# Shaping a nanobody against an MbcA/ParS/Xre antitoxin

Our starting design is a 126-residue nanobody that rests all three of its binding loops, the CDRs, against an MbcA/ParS/Xre antitoxin family protein from Pseudomonadaceae. Every structure and binding outcome we discuss is computed rather than measured.

The target sequence: MLLALLWDKAWPSQGKPKWISTRRVRALAKAVNQSAIEIFGNQKETERWLKAPNKALGGNSPASLCKTEDGAIQVRRVLHAVKW

The starting nanobody: QVQLQESGGGLVQAGGSLRLSCAASGNTSGIVIMGWYRQAPGKERELVASINLRGSTIYADSVKGRFTISRDNAKNTVYLQMNSLKPEDTAVYYCAAIDLRYSTGTGRDAGAYNYWGQGTQVTVSS

Backbone model:
């Protein structure tokens, strides 16, 4: 929350610089990968799920969705729903 | 595709026990949650128990302390141990599974389950 406030003040009314968006997307993708490993139990099964087209995600693979901030958030929510 | 096969249903006296089994076969690599639903005549289908790949469980309040769900991931099989059975447990019990390749729902939402068994009758007599 505090970082989000400082972020807004640093770039008021302008879009974020591309490198900051890329850094956030990479962080979200890393969190997605970690969360998927917790569910599937190993990296091999995790990568198989991440790379496969997924009808619940509109035919997109989770990996392709993790190339944008909104897509990575969507994938994280899918994983969180089955993580108890 | 994935097929689910239930077994272990039958007739039992109140206070008795039954163990249900459900074996998943086919392309099971995306299955992350398996569970049991039941439907009594004239009633809506309801969650009984579900279990994820890590062994965490969800139970309906009406069965807590009496029923135990477990799974054998090597066999893609889930079990429901049903103890202290009551006449109100009489229902058709359905095995169900969530495939994360096709679903974004949770173990509590019947709409999230992609595969359903044909059901096995459990009858608890007085």
């Amino acid at each position: 929350m505090l970082l989000a406030l400082l972020w807004d003040k640093a770039w008021p009314s302008q879009g974020k610089p591309k490198w900051i968006s890329t850094r956030r997307v990479r962080a979200l993708a890393k969190a997605v990968n970690q969360s998927a490993i917790e569910i599937f139990g190993n990296q091999k099964e995790t990568e198989r799920w991440l790379k496969a087209p997924n009808k619940a995600l509109g035919g997109n693979s989770p990996a392709s969705l993790c190339k944008t901030e909104d897509g990575a958030i969507q994938v994280r929510r899918v994983l969180h729903a089955v993580k108890w | 595709q994935v097929q689910l096969q239930e077994s272990g249903g039958g007739l039992v006296q109140a206070g008795g026990s039954l163990r249900l089994s459900c074996a998943a076969s086919g392309n099971t690599s995306g299955i992350v949650i398996m569970g049991w639903y039941r439907q009594a005549p004239g009633k809506e289908r309801e969650l009984v128990a579900s279990i994820n790949l890590r062994g965490s469980t969800i139970y309906a309040d009406s069965v807590k302390g009496r029923f135990t769900i477990s799974r054998d991931n090597a066999k893609n099989t889930v079990y429901l141990q049903m103890n202290s059975l009551k006449p109100e447990d009489t229902a058709v019990y359905y095995c169900a599974a969530i495939d994360l390749r096709y679903s974004t729902g949770t173990g509590r939402d019947a709409g999230a389950y992609n595969y359903w068994g044909q059901g096995t009758q459990v009858t608890v007599s007085s």

We number each chain sequentially, without an antibody numbering scheme. In CDR1, the nanobody's Val32 and Ile33 cover a hydrophobic patch formed by the target's Phe40, Val82 and Trp84. CDR2 gathers around Trp84 and reaches over to Glu38. CDR3 sets Leu100 among the target's Phe40, Trp49, Val78 and Val82, then runs along Asn54, Lys55 and Ala56.

All replacements are in the nanobody. Each design is built on, and compared with, the best so far, which we call the reference.

## 1. S103W

We begin in CDR3, where Ser103 only grazes the target's Ala56 and Val78. With tryptophan here, the design is predicted to bind more weakly. No reliable pose emerges, so we cannot read off new contacts. Perhaps the large indole ring needs more room than this spot offers.

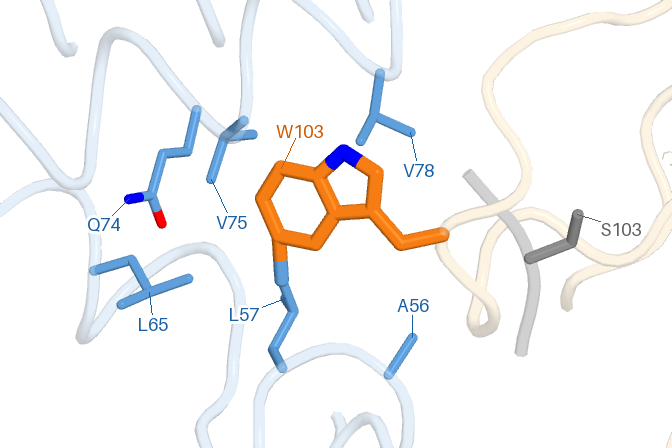
S103W near the target's Ala56, Leu57, Gln74 and Val78, with the old side chain gray, the new one orange and target residues blue. Only one of the repeated predictions is pictured each time, with dashes for its possible hydrogen bonds; the text follows the consensus of the predictions, so the two can differ.

## 2. S56N, I58N and T106V

Ser56 and Ile58 in CDR2 both lie against the target's Trp84, and Ser56 also hydrogen-bonds to its backbone. Thr106 in CDR3 rests on the target's Ala81. Together, the three replacements are predicted to weaken binding, and the pose becomes uncertain. Polar asparagines may be poor company for the tryptophan ring, but we cannot single out one change.

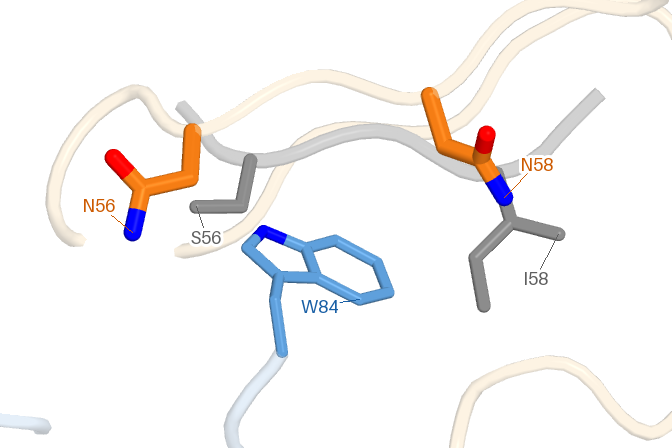
S56N and I58N beside the target's Trp84.

## 3. G30S and I58L

Gly30 in CDR1 has no consistent partner, while Ile58 leans on the target's Trp84. This design is predicted to bind about as tightly as the reference, which stays in place. Ser30 brushes the target's Phe40, and Leu58 takes over the Trp84 contact. One aliphatic side chain apparently serves as well as the other at position 58.

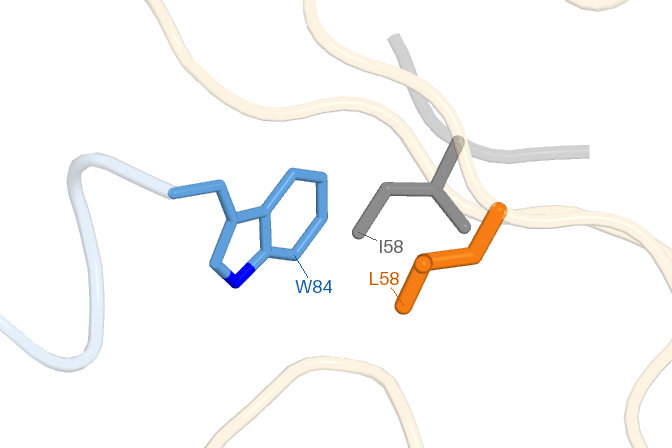
I58L next to the target's Trp84.

## 4. R101N

Arg101 in CDR3 uses its backbone to hydrogen-bond with the target's Asn54 and Lys55. With asparagine, the design is predicted to bind more tightly, and it becomes the reference.

Asn101 keeps the Lys55 bond but not the one to Asn54. Over in CDR2, Leu53 gains contact with the target's Phe40, and Arg54 with Ile39. The local contacts don't explain the gain, though removing a positive charge near Lys55 may let the nanobody settle better.

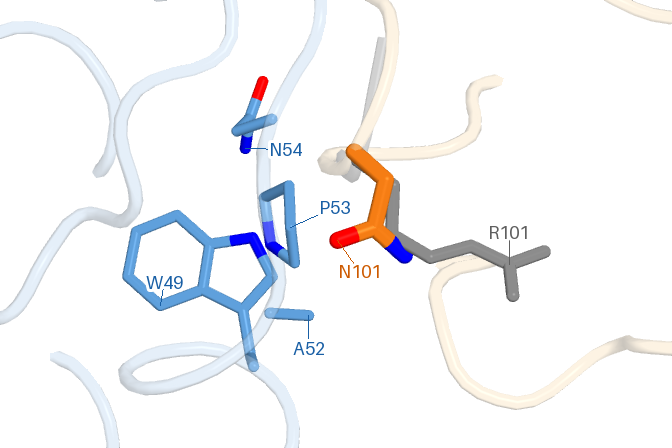
R101N with the target's Trp49, Ala52, Pro53 and Asn54.

## 5. S29H and R54G

Ser29 in CDR1 skims the target's Phe40, Glu45 and Arg48. The nanobody's Arg54 lies across the target's Glu38 and Ile39. The prediction for this pair is tighter binding, so we carry both forward.

His29 now lies against Arg48, while Gly54 has no lasting contact. A histidine ring offers arginine a broad surface, and glycine may relax the CDR2 turn. Either could account for the improvement.

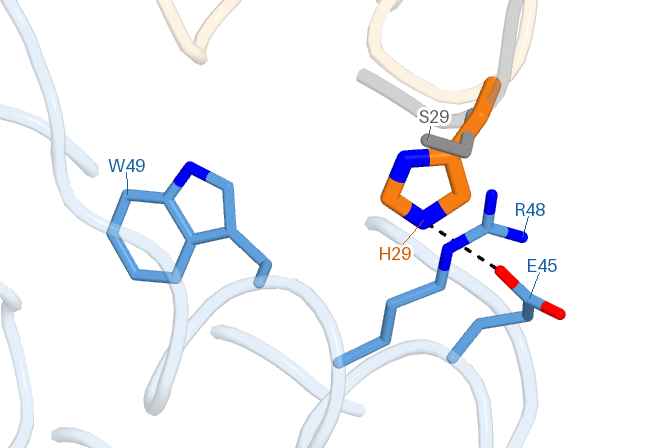
S29H facing the target's Glu45, Arg48 and Trp49.

## 6. I51T and G107M

Ile51 in CDR2 and Gly107 in CDR3 each make only glancing contact with the target's Trp84. Replacing both gives a design predicted to bind more weakly.

Neither new residue holds on to the target. The nanobody's Asn52 picks up contacts with Val82 and Lys83, but His29 leaves Arg48, and Val32 leaves Ile39 and Phe40. The nanobody seems to shift at the expense of CDR1, though we cannot say which replacement moves it.

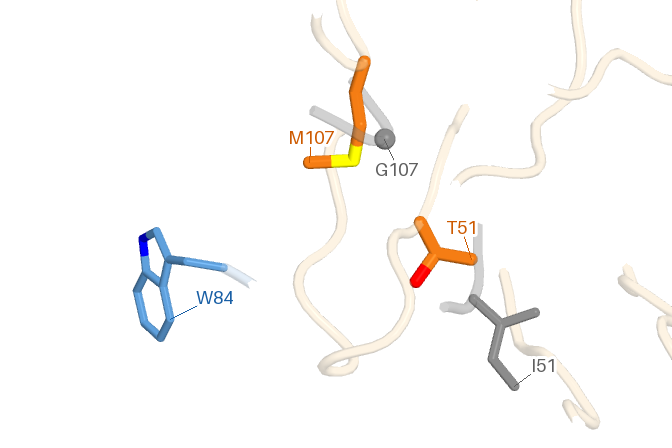
G107M and I51T around the target's Trp84.

## 7. N52L

Asn52 in CDR2 sits against the target's Trp84 and hydrogen-bonds to the backbone of Val82. The leucine version is predicted to bind far more weakly.

Leu52 still meets Trp84, but it cannot form the hydrogen bond, and the nanobody's Ser56 loses its contact with Trp84. A branched, nonpolar side chain probably both sits poorly beside the target's backbone and disturbs the loop.

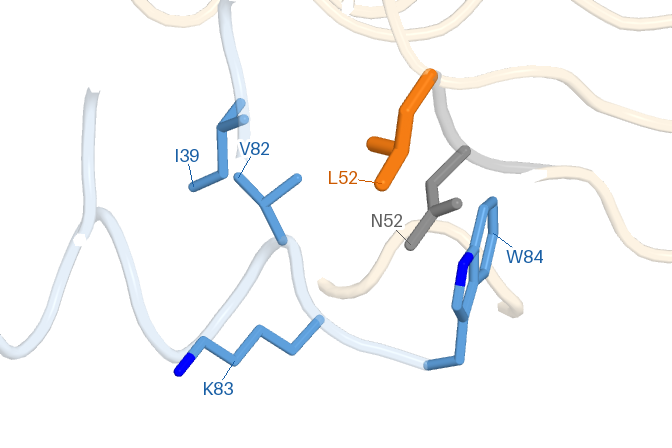
N52L among the target's Ile39, Val82, Lys83 and Trp84.

## 8. Y102R

Tyr102 in CDR3 lies along the target's Lys55 and shares a backbone hydrogen bond with Ala56. Arginine leaves predicted binding essentially unchanged, and we keep tyrosine. Arg102 puts a positive charge close to Lys55, which we might expect to cost something. The contacts don't explain this tolerance; perhaps the flexible side chains can turn toward water.

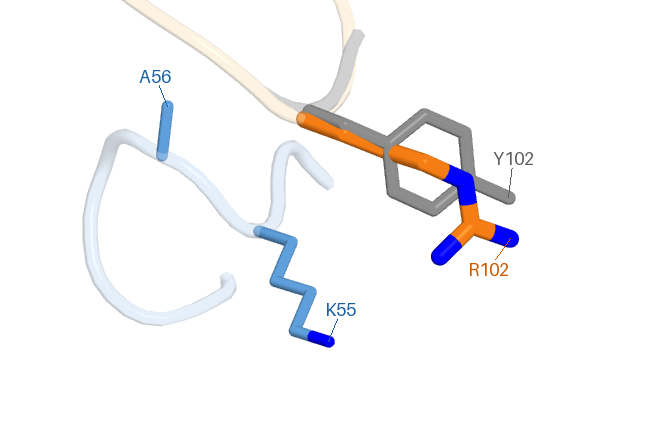
Y102R beside the target's Lys55 and Ala56.

## 9. S50F, S56L and G105V

In CDR2, Ser50 just reaches the target's Trp84 and Ser56 rests against it. Gly105 in CDR3 lightly touches the target's Ala81 and Val82. Much weaker binding is predicted for this combination, and it has no dependable pose. All three replacements add bulk where small residues approach the target, so crowding is plausible, with no single culprit identified.

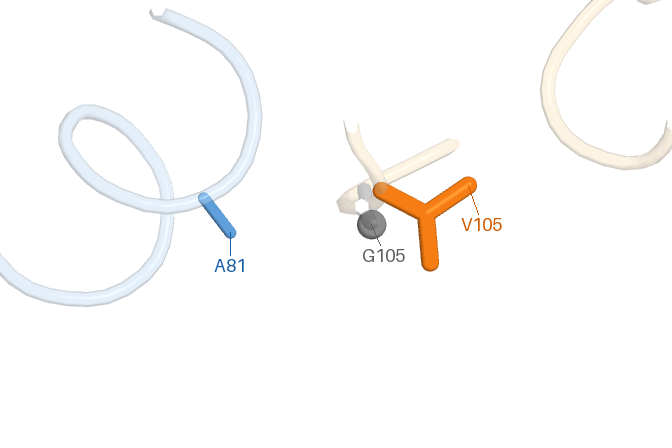
G105V near the target's Ala81.

## 10. I33R and L100P

Ile33 in CDR1 covers the target's Val82 and Trp84. Leu100 nestles among Phe40, Trp49, Val78 and Val82, and its backbone hydrogen-bonds to Trp49 and Asn54. The design is predicted to bind far more weakly, and its placement is unclear.

Arginine brings charge to a hydrophobic patch, while proline shortens the side chain and constrains the backbone. Either could disrupt the center of the interface.

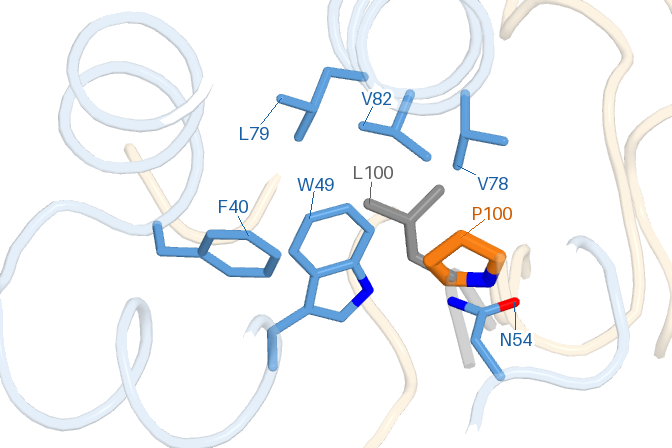
L100P among the target's Phe40, Trp49, Asn54, Val78, Leu79 and Val82.

## 11. V32T

Val32 in CDR1 contacts the target's Ile39, Phe40 and Val82. Threonine has nearly the same shape, with a hydroxyl in place of a methyl. This design is predicted to bind more weakly.

Thr32 retains only the Phe40 contact. Because size hardly changes, we can infer that this position needs a nonpolar surface.

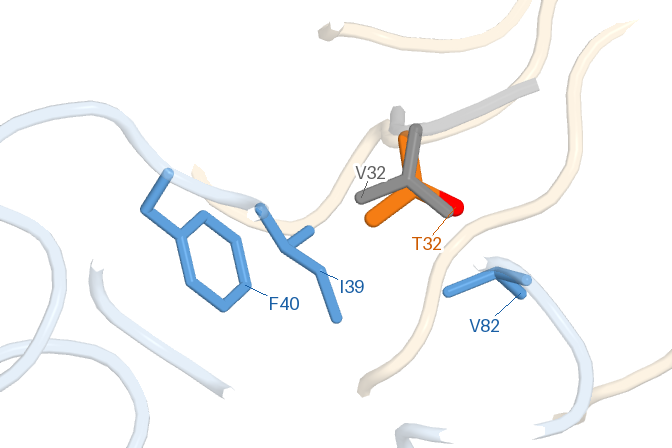
V32T against the target's Ile39, Phe40 and Val82.

## 12. L100H and Y102L

We return to Leu100 in its hydrophobic pocket and to Tyr102, which adjoins the target's Lys55 and Ala56. With both replaced, predicted binding is much weaker and no trustworthy pose is found. A flat, polar histidine probably fits the pocket poorly. Position 102 has already tolerated arginine, which points toward position 100 without clearing Leu102.

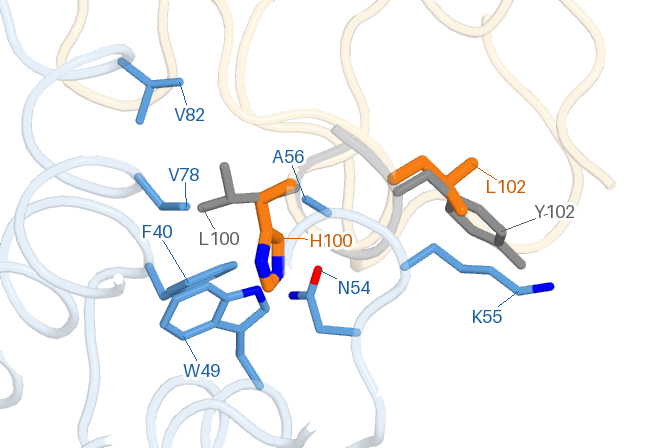
L100H and Y102L laid onto the earlier design's pose, with the target's Phe40, Trp49, Lys55, Val78 and Val82.

## 13. T57G

Thr57 in CDR2 makes only a faint contact with the target's Trp84. Here we get a design predicted to bind more weakly. Gly57 keeps that faint contact, so the interface offers no explanation. Glycine may loosen the strand that positions the neighboring Ser56 and Ile58.

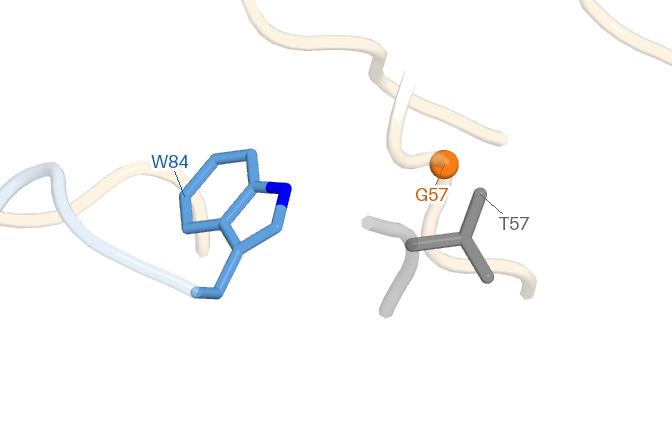
T57G near the target's Trp84.

## 14. L53A, I98Y and G107Y

Leu53 in CDR2 grazes the target's Ile39. In CDR3, Ile98 has no regular partner and Gly107 brushes the target's Trp84. This design is predicted to bind more tightly, and all three replacements enter the reference.

Ala53 meets Phe40, and Tyr98 meets Val82. Tyr107 spreads over Val82, Lys83 and Trp84 and forms a backbone hydrogen bond with Ala81. The nanobody's Ser50 now lies against Trp84, and Ser56 hydrogen-bonds to it. Asn52 gives up its bond to Val82, so that bond is evidently dispensable here.

Broader coverage of the target's C-terminal end likely helps, though the credit belongs to the group. Methionine at 107, in different company, found no such hold, so bulk alone seems insufficient.

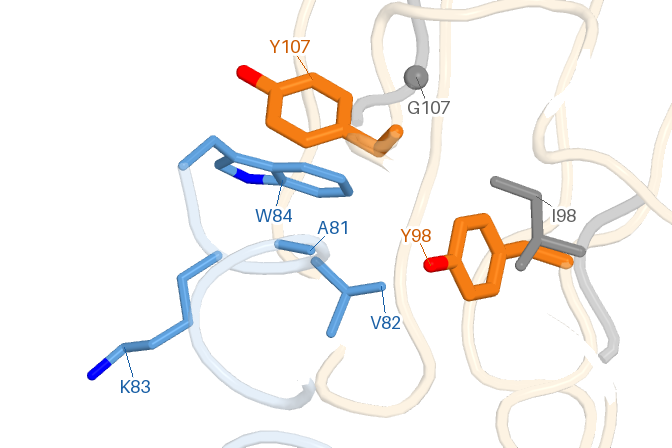
G107Y and I98Y with the target's Ala81, Val82, Lys83 and Trp84.

## 15. S56E, L100S and Y102F

Ser56 touches and hydrogen-bonds to the target's Trp84, Leu100 fills its pocket, and Tyr102 rests on the target's Lys55. The three replacements yield a design predicted to bind far more weakly, without a well-defined pose.

Serine would leave much of the pocket empty, and glutamate would put a charge beside Trp84. Every design that replaces Leu100 fares much worse, although each carries other changes too.

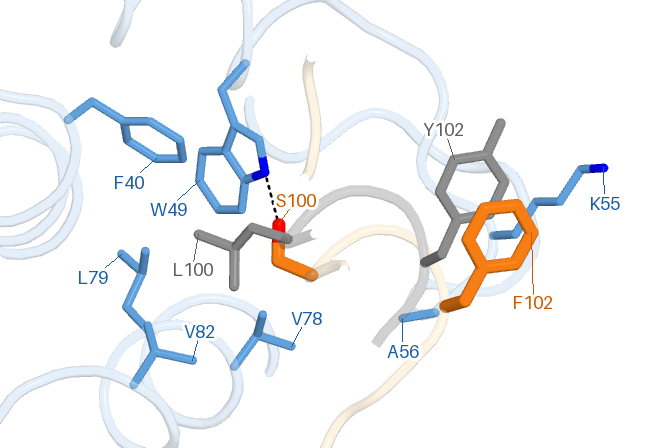
L100S and Y102F with the target's Phe40, Trp49, Lys55, Val78 and Val82.

## 16. G30D

Gly30 in CDR1 now makes passing contact with the target's Phe40. With aspartate, the nanobody is predicted to bind more tightly, and we keep the replacement.

Asp30 forms a salt bridge with the target's Arg48, and the backbone of His29 hydrogen-bonds to the same arginine. In CDR2, Ala53 and Gly54 gain backbone hydrogen bonds with the target's Ile39. Neutral serine here, paired with I58L, made little difference, which suggests that the charge is what matters.

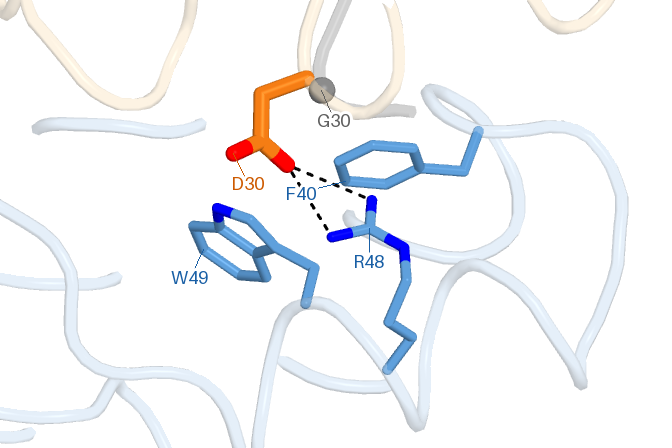
G30D near the target's Phe40, Arg48 and Trp49.

## What this target wants

Design 16 is the best overall, combining S29H, G30D, L53A, R54G, I98Y, R101N and G107Y. It has a confidently modelled interface and is predicted to bind far more tightly than the starting nanobody.

Its sequence: QVQLQESGGGLVQAGGSLRLSCAASGNTHDIVIMGWYRQAPGKERELVASINAGGSTIYADSVKGRFTISRDNAKNTVYLQMNSLKPEDTAVYYCAAYDLNYSTGTYRDAGAYNYWGQGTQVTVSS

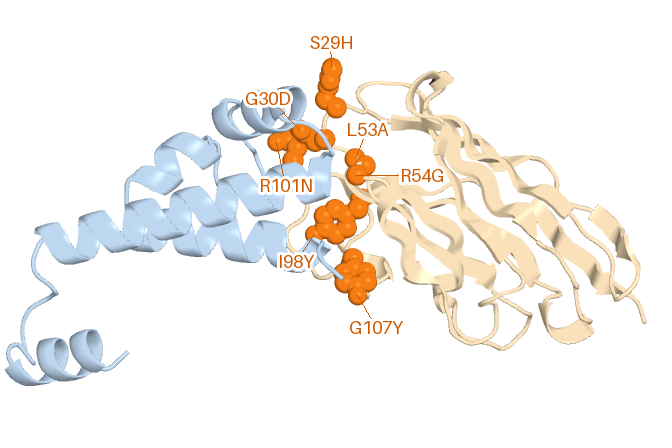
The whole final complex, with the target pale blue, the nanobody pale orange and side chains that differ from the start as orange spheres.

The predictions favor a nonpolar center. The nanobody's Leu100 fills the pocket formed by the target's Phe40, Trp49, Val78 and Val82, with Val32 and Ile33 alongside. Around the target's Trp84, they favor small serines at 50 and 56, asparagine at 52 and an aliphatic residue at 58. Tyrosines at 98 and 107, introduced together with Ala53, extend the coverage of the target's C-terminal end.

At the rim, they favor an acidic residue at 30, next to His29, to engage the target's Arg48. Small residues at 53 and 54 accompany backbone pairing with Ile39, and asparagine is preferred to arginine at 101, beside Lys55.

The predictions argue against polarity at 32, leucine at 52, glycine at 57 and tryptophan at 103. With less certainty, since those replacements came in groups, they also discourage disturbing Leu100, placing a charge at 33 or crowding the small residues at 50, 56 and 105.